Engineer: The target is the mitotic checkpoint protein BUB3.3 from Arabidopsis thaliana, and the surface in question mixes aromatic and aliphatic side chains with loops rich in acidic residues.

The target sequence is: MSGDRLEFENPIEDAVSRLRFSPQSNNLLVASWDSYLRLYDVESSSLSLELNSQAALLDCCFENESTSFTSGSDGFIRRYDLNAGTVDTIGRHDDISTSIVYSYEKGEVISTGFDEKIKFWDTRQRESLVFSTDAGGAVGCVTVSGNNLVVCVDASMHIYDLRNLDEAFQSYASQVEVPIRCITSVPYSRGYAVGSVDGRVAVDFPNTSCSSEIKYSFRCHPKSRNGRLDGVCINAIEFSPCGSGTFVTGDNEGYVISWNAKSRRRLNELPRYSNSIASLAFDHTGELLAIASSHTYQDAKEKEEAPQVFIHRL

The starting nanobody is: QVQLQESGGGLVQPGGSLRLSCAASGFTFSEYAMSWVRQAPGEGREWVSSISWSGGSTYYADSVKGRFTIARDNVKNTLYLLMDSLKSDDTAVYYCAKHSYGLPWSRFDYWGQGTQVTVSS

The predicted pose of the binder on its target:
């Protein structure tokens, strides 16, 4: 296992769902099924706060250094004041809320749930819910980049123009042709990288007018001679912010692998972690990689050893 | 303090129907996913069906798909299993189980005492 293990005042007692670095600092959010949102200052190697709630936390995001949000198994969308150490609810999905992201372009929180809704929240207003639209199916993962919101439904990307939410979404079939498990925006283009339940990565350019933006796909690695259909689920995919084209994948076998999207080369593989890789996050400089070694509940054969979070220096 | 009480089991002929109920108390029923799990004589427990906290997402084992329907009433704090086209292989004790979270794939933390379903001619 590579990197420095983080220590918490309340040990993580169930799956880690999401790691996120602040876009401005080395503050790290850790969302867990044990209902704690944890804020860790990686620079000082110290826990800044732990806030308990009543449900499994399934995703988290920063608005800024003082404010963050979570989505939960009970459908509630929670706002956290990171300075005061308080939490309140701002609204709810009618079923499990699986993903939450912050749009800096709109100044709004965007959440998705098993109610097949996409909900938009603006906490500057008395009524936080400002818009709701259909996702077109059960959402597996979400990303936002500029004025585009992408929600993944099965093997398709449903693309929304945030400037024009009254219009129907654009559906784009991913090259992986099986359910998409994770998605991230390509930082130097209008592209998206996706990881699939069967161990494939695709880089797609849904609305490209650029002839050099050519889509491609590949398998991260074969795990078994019994077939590629038994491939290892890719749980996490993240780009380094430094523009080199480096991205990382984390899978259900505990492998963290780095790639270059421009040269299409496999760069490096970290020593295997004891649990699945549930989440990955780069810090804002690309010098640090946070790694969650944790079961995901996506495969009944996963190991369920104590979840751990590591900081790997690049 | 968590209590789950199943009812509605009984003897039925092949092709018949039964409706199982599970009355829940001691927790906020509408916050948790629920499941039916069955155990045939001399066998391990077999997952049958699950439902999310709201009732909006339902899941079934392949052996019961198209024949069984899971439902919940969050006002009455009651879980249901409607069983149609029953087969002798459906003979089992049926347990109501509470999940740890609103997610139907999370761990079970409590179950009831079970109700016997017997399918025989």
């Amino acid at each position: 296992m590579s990197g420095d293990r983080l220590e918490f005042e309340n040990p993580i007692e169930d799956a880690v769902s999401r790691l996120r670095f602040s876009p401005q600092s080395n503050n790290l959010l850790v969302a867990s099924w044990d209902s704690y949102l944890r804020l860790y200052d990686v620079e000082s190697s110290s826990l800044s706060l732990e806030l308990n709630s009543q449900a499994a936390l399934l995703d988290c995001c920063f608005e800024n250094e003082s404010t963050s949000f979570t989505s939960g198994s009970d459908g509630f969308i929670r706002r956290y004041d990171l300075n005061a150490g308080t939490v309140d609810t701002i609204g709810r999905h009618d079923d499990i809320s699986t993903s939450i992201v912050y749009s800096y372009e709109k100044g709004e929180v965007i959440s998705t749930g098993f109610d097949e809704k996409i909900k938009f929240w603006d906490t500057r207003q008395r009524e936080s819910l400002v818009f709701s639209t259909d996702a077109g199916g059960a959402v597996g993962c979400v990303t936002v980049s500029g004025n585009n919101l992408v929600v993944c439904v099965d093997a398709s990307m449903h693309i929304y123009d945030l400037r024009n939410l009254d219009e129907a979404f654009q559906s784009y079939a991913s090259q992986v042709e099986v359910p998409i498990r994770c998605i991230t925006s390509v930082p130097y283009s209008r592209g998206y990288a996706v990881g699939s339940v069967d161990g494939r990565v695709a880089v797609d350019f849904p609305n490209t007018s650029c002839s050099s933006e050519i889509k491609y796909s590949f398998r991260c690695h074969p795990k078994s001679r019994n077939g590629r259909l038994d491939g290892v689920c890719i749980n996490a995919i993240e780009f380094s912010p430094c523009g080199s084209g480096t991205f990382v994948t984390g899978d259900n076998e505990g492998y963290v692998i780095s790639w270059n999207a421009k040269s299409r080369r496999r760069l490096n593989e970290l020593p295997r972690y004891s649990n699945s890789i549930a989440s990955l996050a780069f810090d804002h400089t690309g010098e640090l990689l946070a790694i969650a070694s944790s079961h995901t509940y996506q495969d009944a054969k996963e190991k369920e050893e104590a979840p751990q979070v590591f900081i790997h220096r690049l | 303090q968590v209590q789950l009480q199943e009812s509605g089991g009984g003897l039925v002929q092949p092709g018949g129907s039964l409706r199982l109920s599970c009355a829940a108390s001691g927790f906020t029923f509408s916050e948790y996913a629920m499941s039916w799990v069955r155990q045939a004589p001399g066998e391990g427990r077999e997952w049958v069906s699950s439902i999310s906290w709201s009732g909006g997402s339902t899941y079934y084992a392949d052996s019961v798909k198209g024949r069984f329907t899971i439902a919940r009433d969050n006002v009455k704090n009651t879980l249901y299993l409607l069983m149609d086209s029953l087969k002798s292989d459906d003979t089992a004790v049926y347990y109501c189980a509470k999940h740890s979270y609103g997610l139907p794939w999370s761990r079970f933390d409590y179950w009831g005492q079970g109700t016997q379903v017997t399918v025989s001619s």

Analyst: Every structure and outcome here is a computational prediction about the interface, not a measurement. Numbering runs sequentially along each chain, with no antibody scheme. Each candidate carries substitutions in the binder and is compared with the parent sequence, the best so far.

Engineer: Could serine 30 to threonine and glutamate 31 to serine, in CDR1, weaken the interaction?

Analyst: Unlikely; it is predicted to stay similar, so neither is kept. The starting nanobody has no reliable placement on the target. Here, Thr30's backbone hydrogen-bonds to target Arg92 and Ser31 grazes target Asp74, without evident benefit.

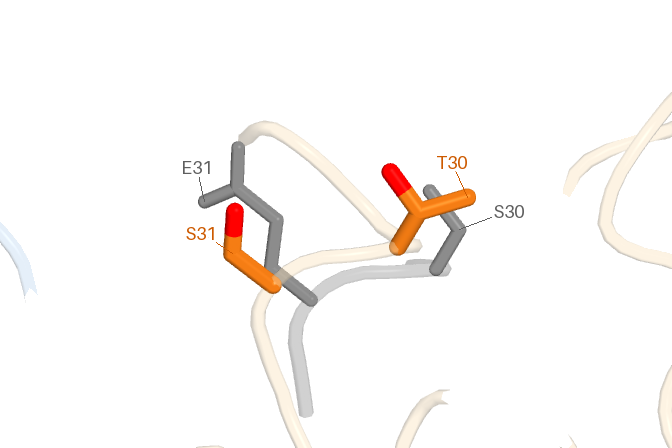
Serine 30 to threonine and glutamate 31 to serine, with old side chains gray and new ones orange; target residues, blue in close-ups, are too distant to appear. Only one of the repeated predictions is pictured each time, with dashes for its possible hydrogen bonds; the text counts only contacts that most of the models share.

Engineer: Is glutamate 31 to serine with histidine 99 to glutamate, in CDR3, a gain, a loss or neutral?

Analyst: A predicted loss. Neither this candidate nor the parent sequence docks convincingly, so contacts cannot explain it.

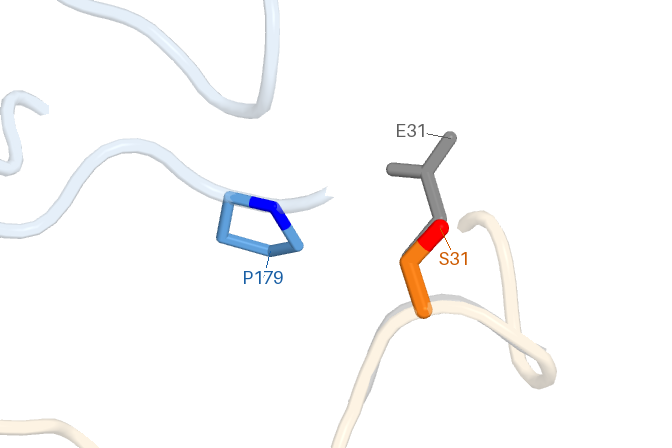
Glutamate 31 to serine near target Pro179, with the old binder overlaid on the new pose.

Engineer: How do glutamate 31 to serine and tyrosine 59 to histidine, in CDR2, affect the favourability of binding?

Analyst: It is computed to be about the same. The placement remains uncertain, so this says little about either position.

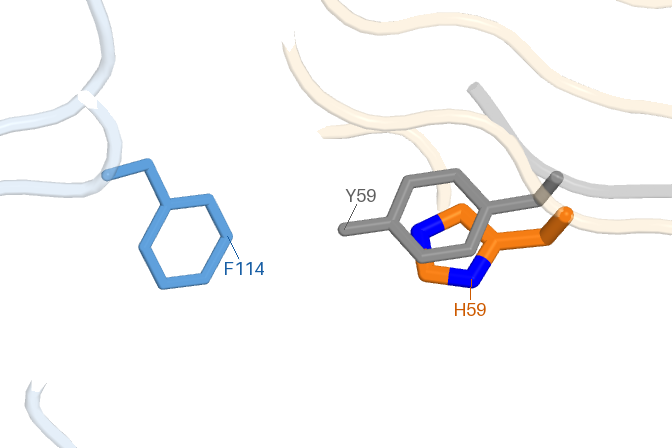
Tyrosine 59 to histidine, with target Phe114.

Engineer: Could glutamate 31 to threonine alone weaken the interaction?

Analyst: Unlikely; it is predicted to strengthen it, and Thr31 enters the parent sequence. It holds no consistent contact with the target. Removing a negative charge near an acidic surface might help, but the candidates with serine here remove it too and do not improve, so the cause is unclear.

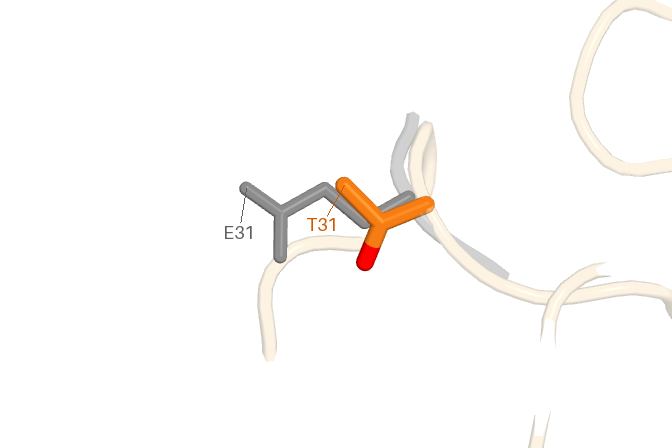
Glutamate 31 to threonine, with no target residue near enough to draw.

Engineer: How would you label tyrosine 59 to phenylalanine, leucine 103 to isoleucine and serine 106 to alanine together?

Analyst: A large predicted gain, and all three carry forward. Phe59 rests against target Phe114, which the tyrosine only brushes. In CDR3, Ile103 keeps leucine's contacts with target Trp33, Leu58, Ser73 and Ile96, while Ala106 trades serine's packing against target Trp33 for glancing contact with it and Tyr297. Better aromatic packing may contribute, but no substitution is isolated.

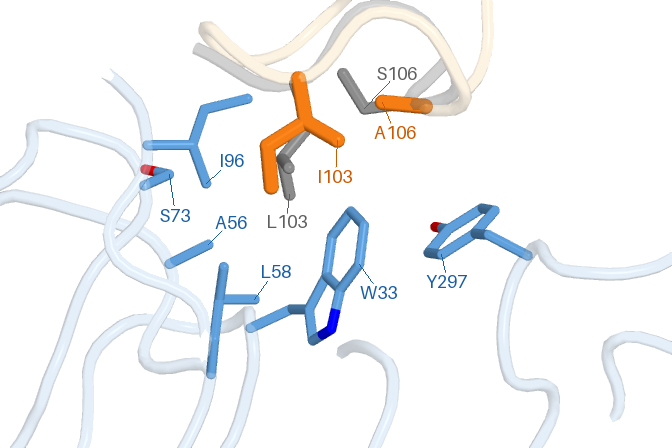
Leucine 103 to isoleucine and serine 106 to alanine, with target Trp33, Leu58, Ile96 and Tyr297.

Engineer: What happens to favourability with tryptophan 53 to lysine, tyrosine 101 to isoleucine and isoleucine 103 to valine?

Analyst: It is predicted to fall sharply, and no dependable pose remains. In the parent sequence, CDR2's Trp53 hydrogen-bonds to the backbone of target Ser73 and lies against Asp74, Arg92, Asp94 and Asp95. CDR3's Tyr101 hydrogen-bonds to target Asp14 and the Trp33 backbone, and packs against Trp33 and Ala56. Losing two rings that both pack and donate hydrogen bonds, while shortening Ile103, plausibly removes too much support.

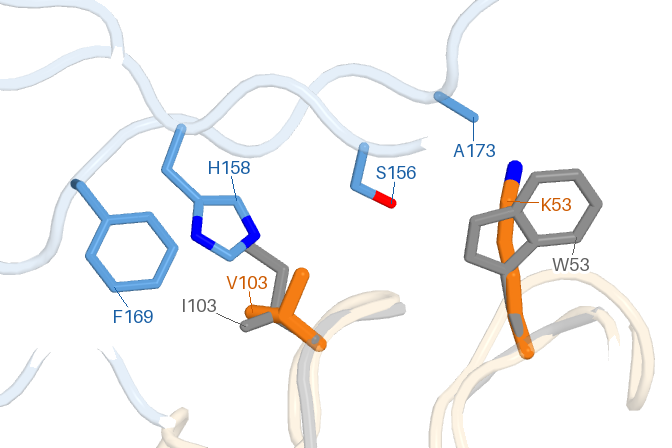
Tryptophan 53 to lysine and isoleucine 103 to valine, with the old binder overlaid on the new pose near target Ser156, His158, Phe169 and Ala173.

Engineer: Could isoleucine 103 to alanine with tryptophan 105 to leucine weaken the interaction?

Analyst: Yes, the predicted weakening is large. Ala103 still meets target Trp33 and Ile96 but misses Leu58 and Ser73. Trp105 packs against target Phe114 and Tyr297, whereas leucine only skims Trp33, Tyr297 and Gln298. Binder Ser54 also loses target Asp95, and binder Arg107 its salt bridge to target Asp14. The smaller pair probably leaves this hydrophobic patch underfilled.

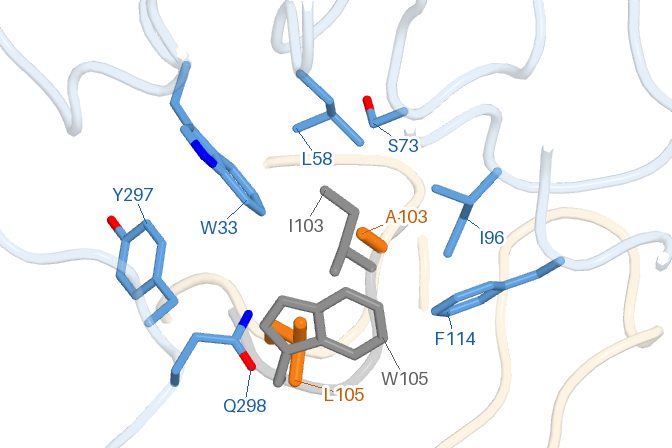
Isoleucine 103 to alanine and tryptophan 105 to leucine, with target Trp33, Ile96, Phe114 and Tyr297.

Engineer: Gain, loss or neutral for threonine 31 to serine, serine 100 to arginine and isoleucine 103 to methionine?

Analyst: A predicted gain, making this the parent sequence. Position 31 still has no stable partner. Ser100 has none either, but Arg100 forms a salt bridge with target Asp14 as binder Arg107 gives it up. Met103 keeps target Trp33 and Ile96, exchanging Leu58 and Ser73 for Ala56. Binder Trp105 adds packing against target Trp33 and Ile96 and a backbone hydrogen bond to Gln298. Either charge pairing or repacking could be responsible.

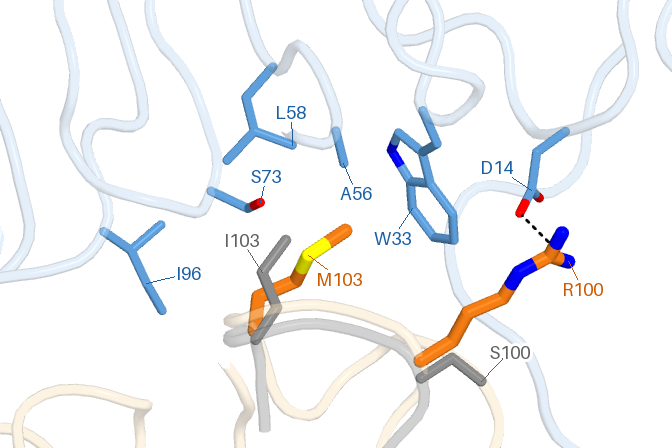
Isoleucine 103 to methionine and serine 100 to arginine, with target Asp14, Trp33, Ala56 and Ile96.

Engineer: How is favourability affected by serine 31 to aspartate and arginine 100 to lysine?

Analyst: It is essentially unaffected in the prediction, so the parent sequence stays. Asp31, like serine, finds no lasting contact, and Lys100 preserves the salt bridge to target Asp14, suggesting either positive side chain can serve.

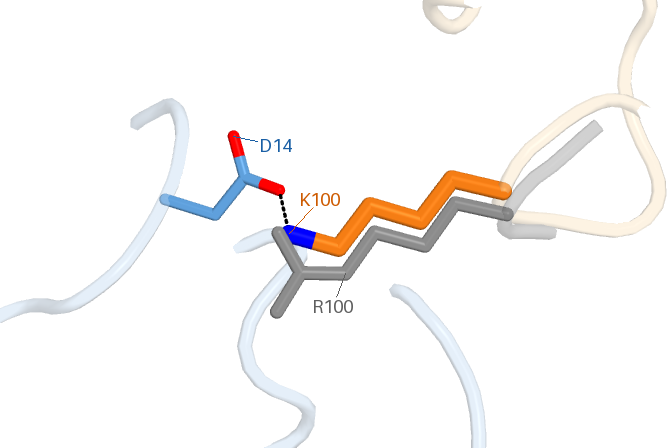
Arginine 100 to lysine, with target Asp14.

Engineer: Could serine 57 to threonine, in CDR2, weaken the interaction?

Analyst: Unlikely; it is expected to stay similar, and is not kept. Thr57 retains serine's hydrogen bonds to target Asp95 and reaches target Phe114, but binder Phe59 loses that ring. The changes may cancel.

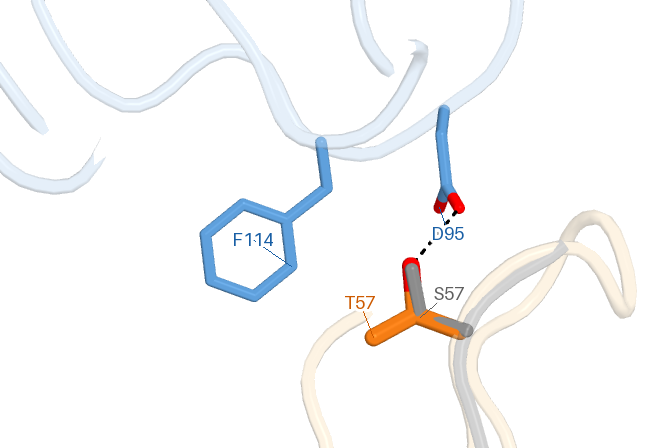
Serine 57 to threonine, with target Asp95 and Phe114.

Engineer: Which label fits serine 57 to threonine, arginine 100 to lysine and methionine 103 to valine?

Analyst: A predicted loss. Thr57 and Lys100 behave as before, and Val103 meets target Ser73 instead of Ala56. Binder Phe59, Tyr101 and Trp105 lose packing against target Phe114, Asp14 and Tyr297 respectively, although binder Arg107 gains some. The shorter valine is a suspect, since the other substitutions appear in neutral candidates, but it is not tested alone.

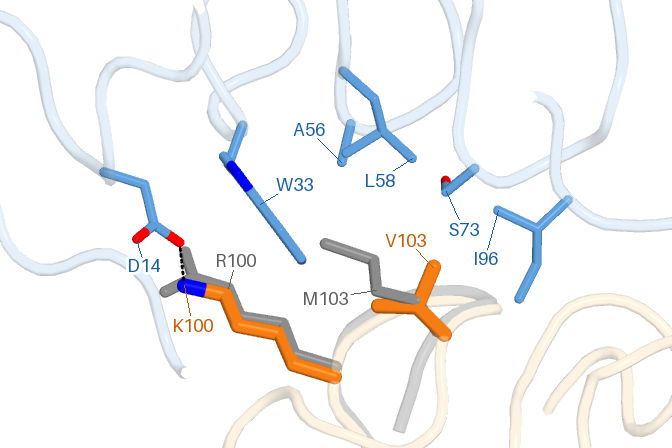
Methionine 103 to valine and arginine 100 to lysine, with target Asp14, Trp33, Ala56 and Ser73.

Engineer: What does serine 57 to isoleucine do to favourability?

Analyst: It is predicted to change little, so serine stays. Ile57 gives up the hydrogen bonds to target Asp95 and takes over target Phe114 from binder Phe59. The backbone of binder Gly56 bonds to Asp95 instead, perhaps compensating.

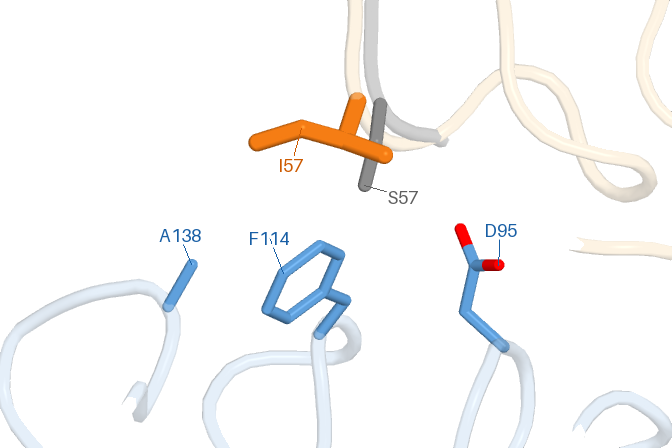
Serine 57 to isoleucine, with target Asp95, Phe114 and Ala138.

Engineer: Could phenylalanine 59 to tryptophan, arginine 100 to lysine and methionine 103 to isoleucine weaken the interaction?

Analyst: Yes, they are predicted to weaken it. Trp59 keeps target Phe114, Lys100 keeps target Asp14, and Ile103 exchanges target Ala56 for Leu58 and Ser73. CDR2 rearranges its hydrogen bonds around target Asp95, and binder Trp53 leaves target Arg92. These contacts reveal no clear cause.

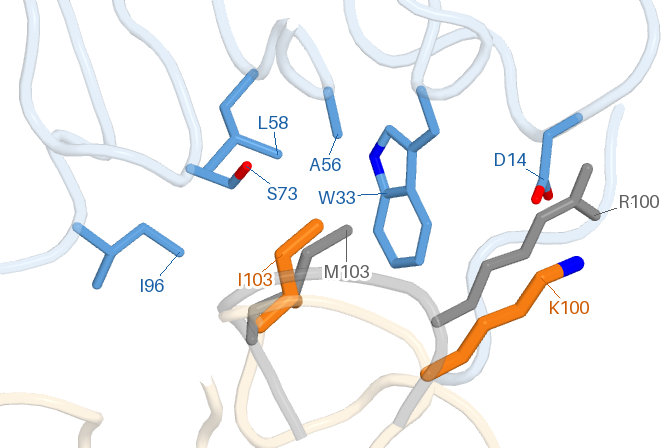
Methionine 103 to isoleucine and arginine 100 to lysine, with target Asp14, Trp33, Leu58 and Ile96.

Engineer: Is the combination of glycine 56 to lysine, methionine 103 to isoleucine and tyrosine 110 to histidine a gain, a loss or neutral?

Analyst: A predicted gain, and all three are kept. In CDR2, Gly56 hardly reaches target Asp95, whereas Lys56 lies against target Asp115 and Glu116. Its positive charge plausibly suits that acidic pair, though no salt bridge is modelled. Ile103 contacts target Trp33 and Ser73, dropping Ala56 and Ile96, and neither residue at CDR3 position 110 has a steady partner. Binder Ser57 also switches from target Asp95 to Phe114. The credit belongs to the set.

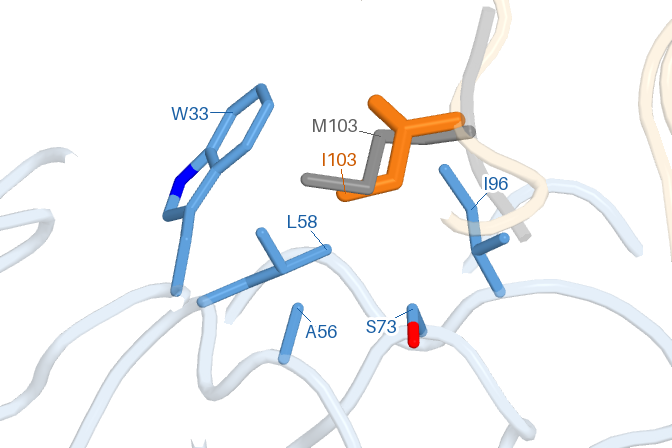
Methionine 103 to isoleucine, with target Trp33, Ala56, Ser73 and Ile96.

Engineer: How is favourability affected by isoleucine 103 to tryptophan?

Analyst: It is predicted to drop steeply. Trp103 touches more of the target, namely Trp33, Ala56, Leu58, Ile96 and Phe114, but the nanobody shifts. Binder Ser54 loses hydrogen bonds to target Asp94 and Asp95, and Lys56 leaves target Asp115, while framework Arg45 gains a salt bridge to target Glu302. The ring seems too bulky to fit without displacing CDR2.

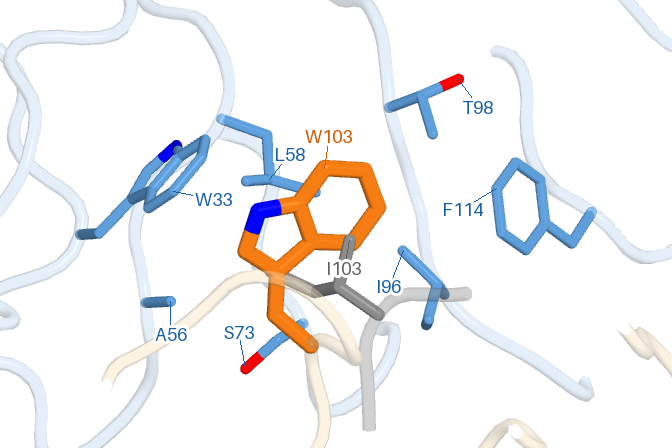
Isoleucine 103 to tryptophan, with target Trp33, Leu58, Ile96 and Phe114.

Engineer: Which candidate is best overall?

Analyst: The one that introduces Lys56, with far better predicted binding than the start. It differs from the starting nanobody at Ser31, Lys56, Phe59, Arg100, Ile103, Ala106 and His110.

Its sequence is: QVQLQESGGGLVQPGGSLRLSCAASGFTFSSYAMSWVRQAPGEGREWVSSISWSGKSTFYADSVKGRFTIARDNVKNTLYLLMDSLKSDDTAVYYCAKHRYGIPWARFDHWGQGTQVTVSS

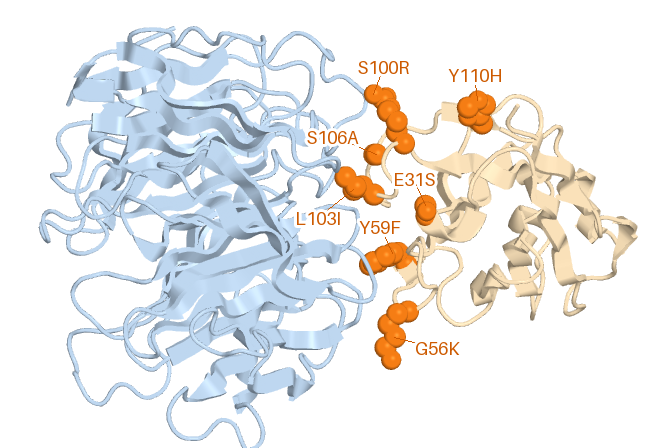
The final complex, with the target pale blue, the binder pale orange and side chains that differ from the start as orange spheres.

Engineer: What does this target want from a binder?

Analyst: The predictions favor an interface carried by CDR2 and CDR3. Aromatic side chains at binder Trp53, Phe59, Tyr101 and Trp105 cover the surface around target Trp33, Ile96 and Phe114, alongside a medium-sized hydrophobic residue, isoleucine or methionine, at binder position 103. Small hydrogen-bonding residues, binder Ser52 and Ser54, engage target Asp95.

They also favor positive side chains beside the acidic residues. Binder Lys56 meets target Asp115 and Glu116, and in the final complex binder Arg100 and Arg107 both form salt bridges with target Glu304, rather than Asp14.

They argue against tryptophan at binder position 103. Shrinking that residue to alanine or valine, or removing the rings at 53, 101 and 105, also looks unfavourable, though that evidence comes only from combined substitutions.